A binder for this bacterial translation elongation factor-like protein faces a mixed chemical problem. The site sets aromatic rings beside flexible, positively charged side chains, so a partner must cover greasy surface while satisfying polar groups. All structures here are modelled, and every verdict on binding is a prediction drawn from them, not a measurement.

Target sequence: MEIFLGKIKNFYAHIPAIIVELEENLKIGDKIVVKKKNGEERFKQVVESMEIERKKIQEAKAGSEVAILVIGKAKKDDLVYKIIE

Starting binder, a 92-residue miniprotein: MSNKKWKLTDRIVDDEGFITLTFEAEGETIEYLFQTDNDVPEEEKEYNFEILKEAIKKGALTIEELEEIYEEAKGSSEYFEKLYERVKKEAQ

Computed backbone of the complex, before any changes:
């Protein structure tokens, strides 16, 4: 089951990381999938690092703008989902 | 980029405006991923410029190689064109 987390606001390729304003809670250990706007999957991963305002956190509430360390390429306006199994 | 003698060994220009450059030195490999879209964050734009400038100044990337990369990605964005011209001007 996939729960929508939000659109990517920015991708910082040199890290790499995505910035997302969360619509649902997210914590370290959760599984996410990043998809193109057309729904095509880019990659799946476990969340291993998140930051709010450059400080590492273990969990973030809906409404937070978070930076998530990612393993793949992404673009602004890509879609991010939390995977619940 | 360290003081090792890095050289460009691979480059990939994809159809979404991503460019991957692979450098090798002394058995080690590093990859740099660049976005060429106009809406790349300003912090990324400066990072991209500094990486390419350093690569040229240290001989890891030649101006000829940079031109080949630019031509392969030609027309991708106004940002990327400006990046190419800036590096060419400031790294020599």

Each design mutates the incumbent, the best binder so far, and is judged against it. Residues belong to the binder unless labelled as the target's.

## Design 1

Q: Loop residue Gly17 has no steady target contact, and Glu43 in helix 1 rests against target Tyr12. What do Gly17Asn and Glu43Asp do?

A: Predicted binding is stronger, and both mutations carry forward. Asn17 grazes target Lys75 and Asp43 only brushes target Tyr12, while Gln35 loses a hydrogen bond. These contacts do not explain the gain.

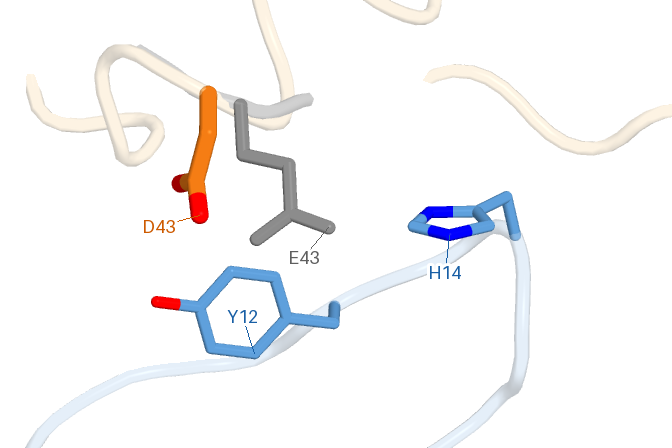
Glu43Asp beside target Tyr12 and His14, with the old side chain gray, the new one orange and target residues blue. Throughout, dashed lines are the polar contacts of just the one model drawn; the description keeps to bonds found in a majority of the models.

## Design 2

Q: Leu33 in strand 3 touches target Ala13 and Lys73, and loop residue Pro41 touches target Asn10 and Tyr12. Glu44 in helix 1 hydrogen-bonds to target His14 and the backbone of target Ala13 and His14. How do Leu33Met, Pro41Leu and Glu44Thr fare?

A: They are expected to reduce affinity sharply. Met33 adds contacts and Leu41 keeps proline's partners, but Thr44 loses the backbone bonds, probably for lack of reach.

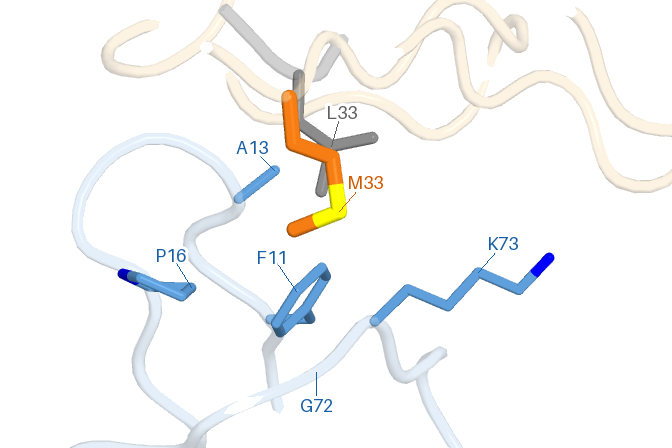
Leu33Met near target Phe11, Ala13, Pro16 and Lys73.

## Design 3

Q: Leu33 and Pro41 pack as before, and loop residue Asp37 pairs with target Lys75. What follows from Leu33Trp, Asp37Glu and Pro41Arg?

A: Predicted binding is much weaker. Glu37 keeps the salt bridge, but Trp33 loses target Ala13 while gaining other neighbours, and Arg41 loses target Asn10. Extra bulk or a looser loop may be responsible.

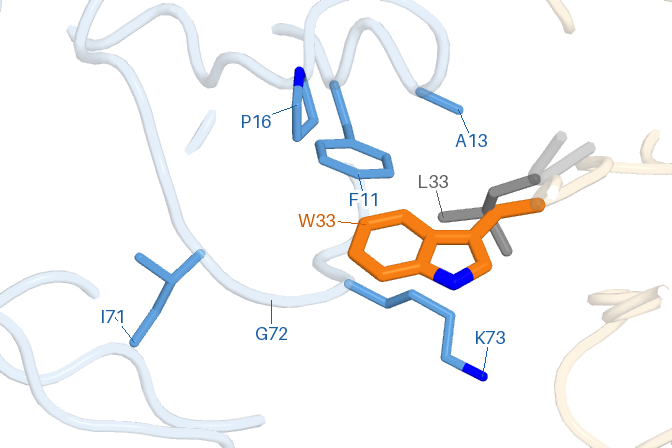
Leu33Trp near target Phe11, Pro16, Gly72 and Lys73.

## Design 4

Q: Asn3 in a loop, Ile30 in strand 3 and Ile51 in helix 1 make no steady target contact. What about Asn3Gly, Ile30Leu and Ile51Phe?

A: The trio is expected to help and joins the incumbent. The new residues also lack steady contact, so any benefit is presumably indirect, perhaps through the binder's own packing.

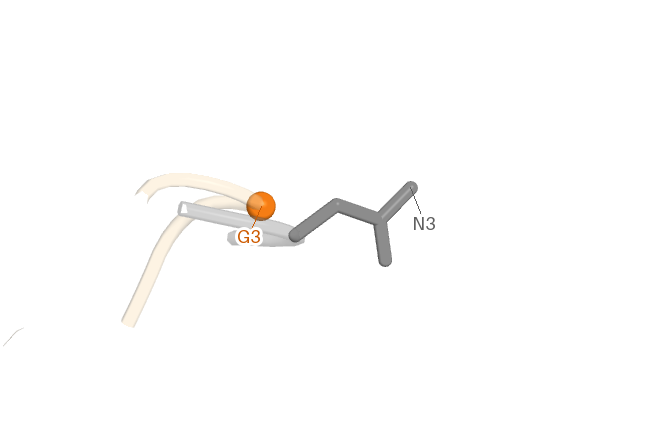
Asn3Gly, with no target residue close enough to draw.

## Design 5

Q: Loop residue Glu16 forms salt bridges with target Lys36 and Arg42. Tyr32 in strand 3 leans on target His14, and Asp43 now hydrogen-bonds to target Tyr12. How do Glu16Val, Tyr32His and Asp43Glu compare?

A: They are predicted to be very damaging. Val16 keeps a backbone bond to target Lys75 but cannot pair charges, a likely cost. His32 loses contact, and Glu43 turns to target Arg54.

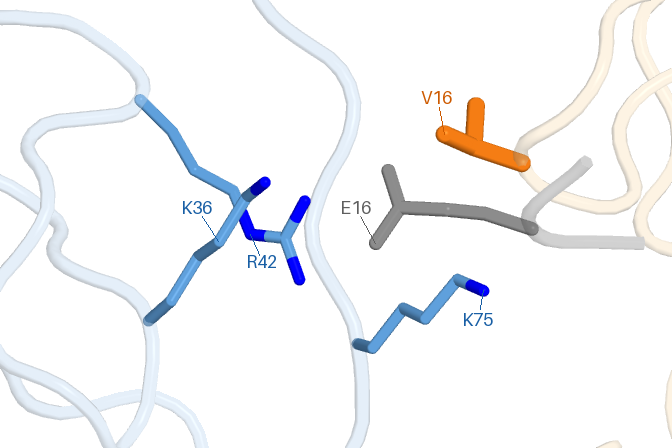
Glu16Val near target Lys36, Arg42 and Lys75.

## Design 6

Q: Glu16 holds the target's basic pair, while Asp43 and Glu44 bond along target Tyr12 to His14. What happens with Glu16Thr, Asp43Glu and Glu44Phe?

A: The design is predicted to bind far more weakly. No reliable bound arrangement emerges, so contacts cannot be read. Removing two well-connected carboxylates is a plausible cause.

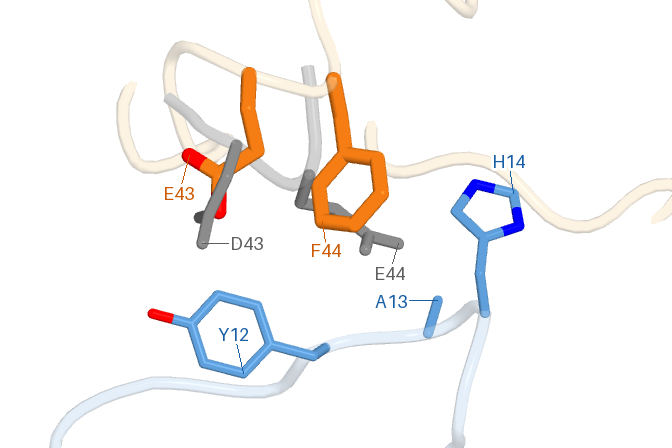
Glu44Phe and Asp43Glu near target Tyr12, Ala13 and His14.

## Design 7

Q: Asp43 bonds to target Tyr12, Tyr47 in helix 1 lies against target His14, and Glu67 in helix 2 has no steady contact. What do Asp43Glu, Tyr47Glu and Glu67Ile bring?

A: They are expected to hurt badly, and the model cannot place the binder with confidence. Losing the ring beside the histidine may contribute.

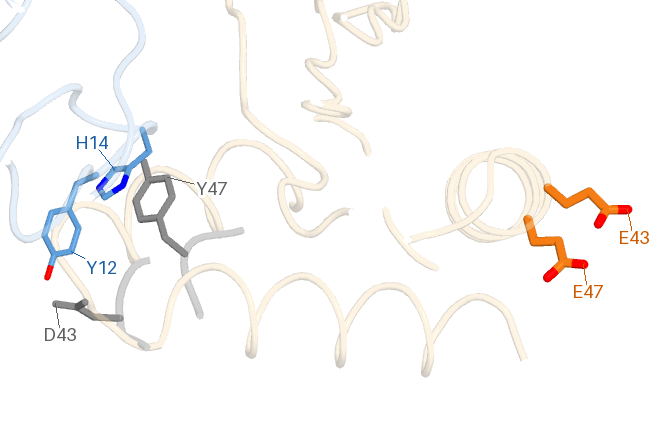
Asp43Glu and Tyr47Glu, laid onto the incumbent's pose, near target Tyr12 and His14.

## Design 8

Q: Phe18 in strand 2 nestles against target Phe11, Lys73 and Lys75, while Tyr32 and Glu44 meet target His14. How do Phe18Glu, Tyr32Thr and Glu44Thr fare?

A: Predicted binding is far weaker, with no trustworthy model of the complex. Stripping two rings and a hydrogen-bonding carboxylate probably leaves too little to hold the binder in place.

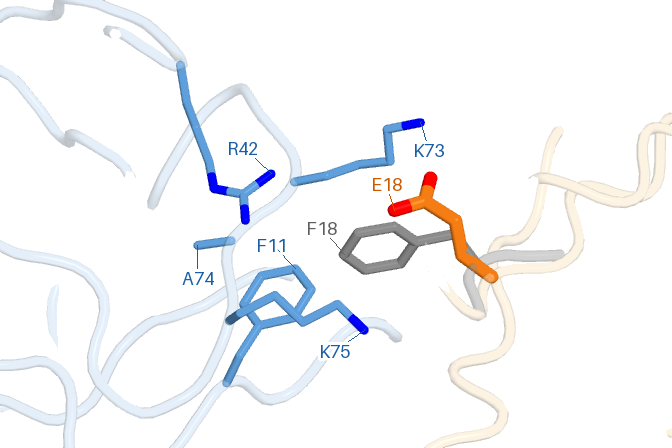
Phe18Glu, overlaid on the incumbent's pose, near target Phe11, Lys73 and Lys75.

## Design 9

Q: Leu33 currently touches target Phe11, Ala13 and Lys73. Glu31 in strand 3 and Glu54 in helix 1 lack steady contact. What comes of Glu31Arg, Leu33Met and Glu54Asp?

A: The set is expected to enhance affinity and becomes the incumbent. Met33 keeps leucine's partners and adds a backbone-to-backbone hydrogen bond with target His14. Its flexible side chain may let the strand settle closer, though Arg31 and Asp54 could contribute without touching the target.

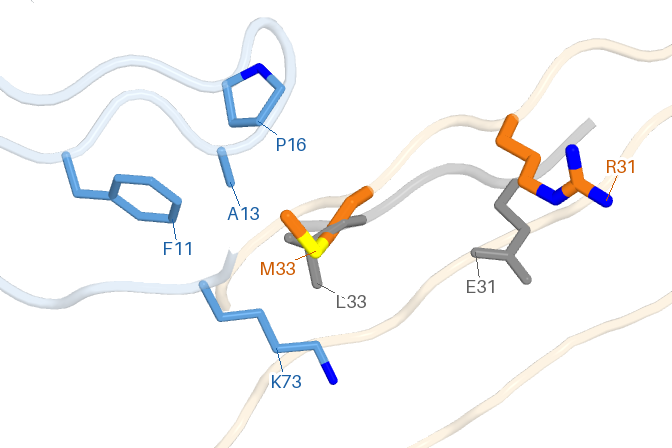
Leu33Met and Glu31Arg, with target Phe11, Ala13, Pro16 and Lys73.

## Design 10

Q: Pro41 covers target Asn10 and Tyr12, and Glu44 bonds to target Ala13 and His14. What is the effect of Pro41Leu and Glu44Ile?

A: A large drop in affinity is predicted. Leu41 keeps the same partners, but Ile44 only packs on target Tyr12, which Asp43 releases. Hydrocarbon cannot replace the carboxylate's hydrogen bonds, though Pro41Leu, also present in design 2, may share the blame.

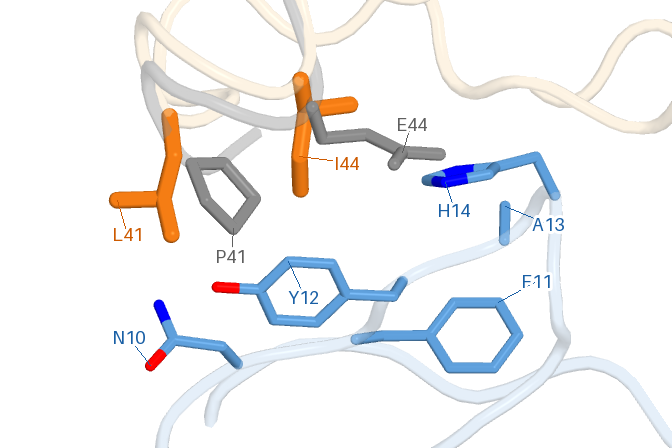
Glu44Ile and Pro41Leu beside target residues Asn10 to His14.

## Design 11

Q: Glu16 bridges target Lys36 and Arg42, Gln35 in strand 3 skims target Phe11 and its surroundings, and Pro41 meets target Asn10 and Tyr12. What about Glu16Gln, Gln35Ala and Pro41Ile?

A: They are predicted to be highly damaging. Gln16 trades both salt bridges for a hydrogen bond to target Arg42, suggesting that charge matters beyond shape. Ala35 barely makes contact, and although Ile41 still packs, Asp43 and Glu44 lose hydrogen bonds.

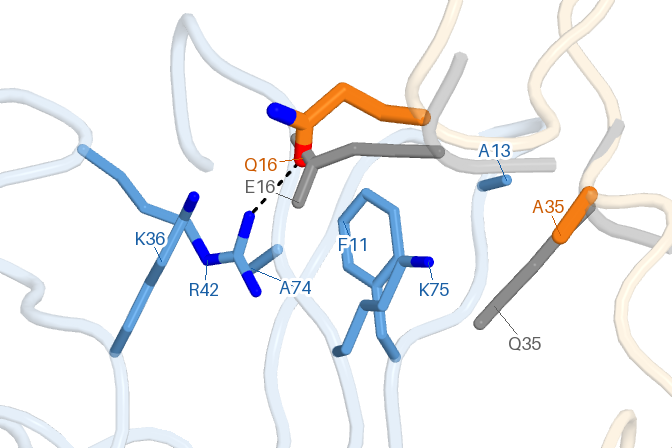
Glu16Gln and Gln35Ala near target Phe11, Lys36, Arg42 and Lys75.

## Design 12

Q: Tyr32, Met33 and Glu44 all engage target His14, and Met33 also covers target Phe11, Ala13 and Lys73. How do Tyr32Thr, Met33Glu and Glu44Ser compare?

A: The result is expected to bind much more weakly. Thr32 loses contact, Glu33 retains only target Lys73, and Ser44 scarcely reaches the target. A charge probably suits the greasy patch poorly.

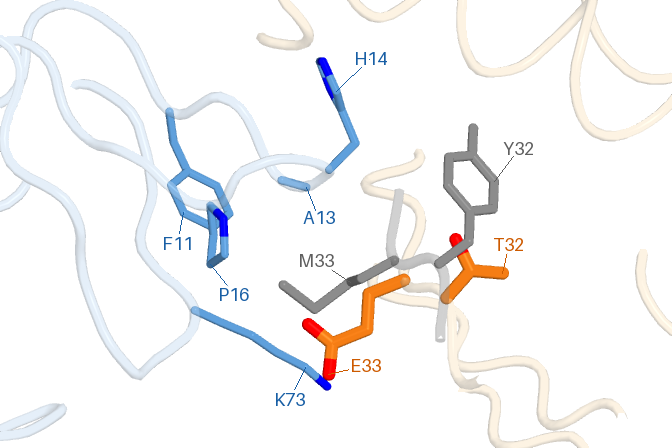
Met33Glu and Tyr32Thr near target Phe11, Ala13, His14 and Lys73.

## Design 13

Q: Besides Glu16's salt bridges, loop residue Asp39 touches target Lys76 and Tyr47 touches target His14. What follows from Glu16Ile, Asp39Pro and Tyr47Arg?

A: Predicted binding is weaker. Ile16 gives up the salt bridges and packs on target Lys73. Pro39 keeps its contact, and Arg47 both packs on and hydrogen-bonds to target His14, which may soften the loss.

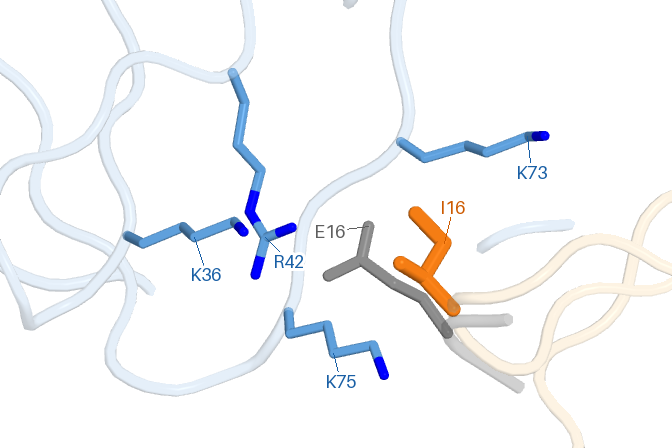
Glu16Ile among target Lys36, Arg42, Lys73 and Lys75.

## Design 14

Q: Met33 and Tyr47 both meet target His14, and Pro41 sits on target Asn10 and Tyr12. What do Met33Leu, Pro41Ser and Tyr47Phe do?

A: They are expected to hurt considerably. Phe47 still packs, but Leu33 lacks the backbone bond, Ser41 makes only glancing contact, and Asp43 leaves target Tyr12. Proline's rigidity may help position the start of helix 1.

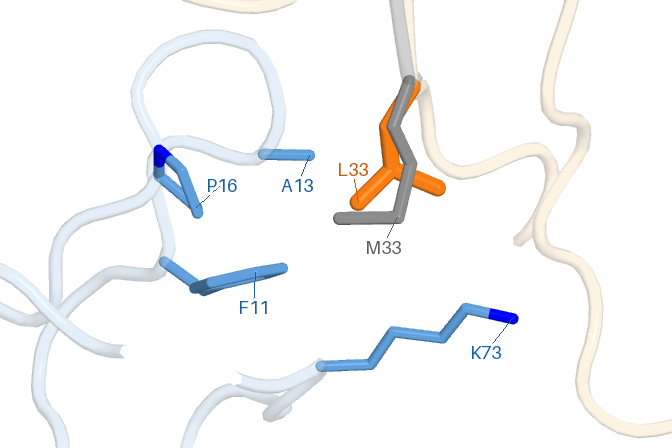
Met33Leu near target Phe11, Ala13, Pro16 and Lys73.

## Design 15

Q: Phe18 lies against target Phe11, Lys73 and Lys75, while Asp43 and Glu44 bond along target Tyr12 to His14. How do Phe18Asp, Asp43Ser and Glu44Tyr fare?

A: Affinity is predicted to fall steeply. Asp18 forms salt bridges with both lysines but abandons target Phe11, and neither Ser43 nor Tyr44 keeps the hydrogen bonds. New charge pairs apparently cannot cover those losses.

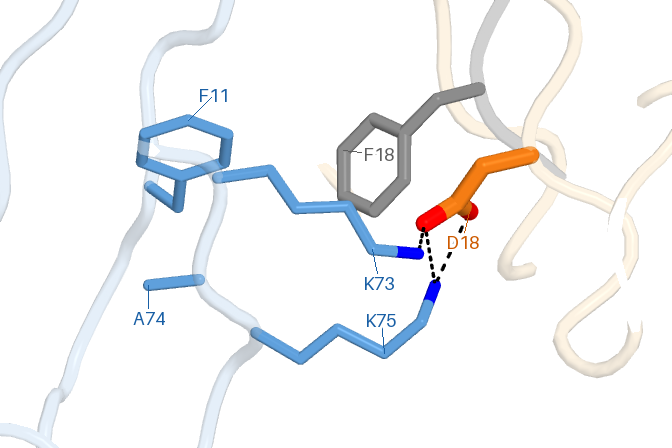
Phe18Asp near target Phe11, Lys73 and Lys75.

## Design 16

Q: Phe18 has those same three partners, and Phe34 in strand 3 brushes target Ala13. What happens with Phe18Met and Phe34Tyr?

A: The pair is expected to reduce affinity. Tyr34 stays marginal, Met18 loses target Lys75, and Glu16 shifts from target Lys36 to Lys73. A flat ring probably fills this space better than a flexible chain.

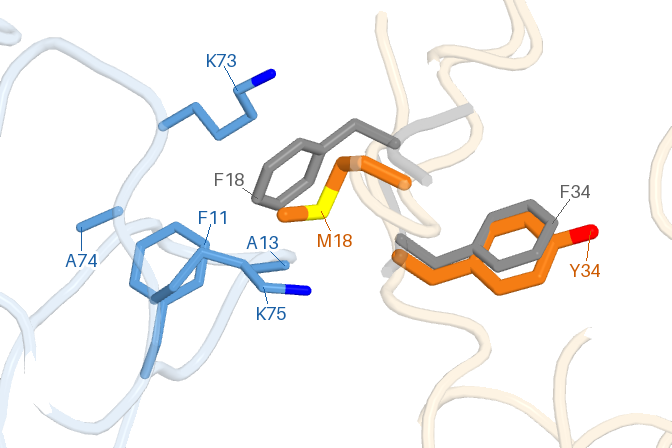
Phe18Met and Phe34Tyr near target Phe11, Ala13, Lys73 and Lys75.

## Design 17

Q: Glu16 reaches target Lys36 and Arg42, Pro41 meets target Asn10 and Tyr12, and Tyr47 meets target His14. What comes of Glu16Asp, Pro41Ser and Tyr47Glu?

A: Predicted binding is much weaker. Asp16 pairs with target Arg42 and Lys75, perhaps being too short for Lys36. Glu47 hydrogen-bonds to target His14, but Ser41 and Asp43 leave target Tyr12, and Met33 loses its backbone bond.

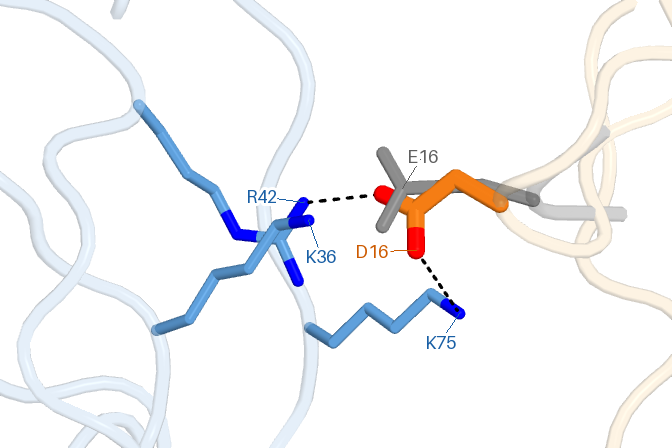
Glu16Asp near target Lys36, Arg42 and Lys75.

## What the predictions favor

Design 9 is best overall, with far stronger predicted binding than the start. It carries Asn3Gly, Gly17Asn, Ile30Leu, Glu31Arg, Leu33Met, Glu43Asp, Ile51Phe and Glu54Asp.

Final sequence: MSGKKWKLTDRIVDDENFITLTFEAEGETLRYMFQTDNDVPEDEKEYNFEFLKDAIKKGALTIEELEEIYEEAKGSSEYFEKLYERVKKEAQ

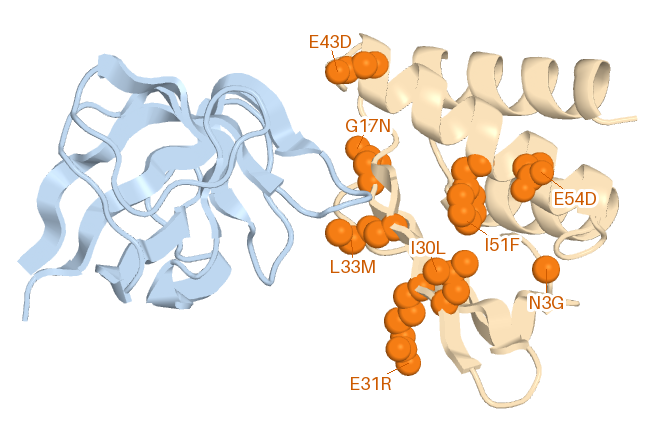
The final complex, with the target pale blue, the binder pale orange and side chains that differ from the start as orange spheres.

Because mutations came in groups, each position's preference is an inference. The predictions favor acids facing the target's basic residues: Glu16 for Lys36 and Arg42, Asp14 for Lys73, and Asp37 for Lys75. They favor nonpolar side chains, Phe18 and Met33, against target Phe11 and the hydrocarbon stem of target Lys73.

Along the target's Asn10 to His14 stretch, they favor rigid Pro41, short Asp43 bonding to target Tyr12, and Glu44 reaching the backbone, with the rings of Tyr32 and Tyr47 against target His14.

They argue against neutralizing or shortening Glu16 and Glu44, replacing Pro41, putting acids at binder positions 18 or 33, and crowding position 33 with tryptophan.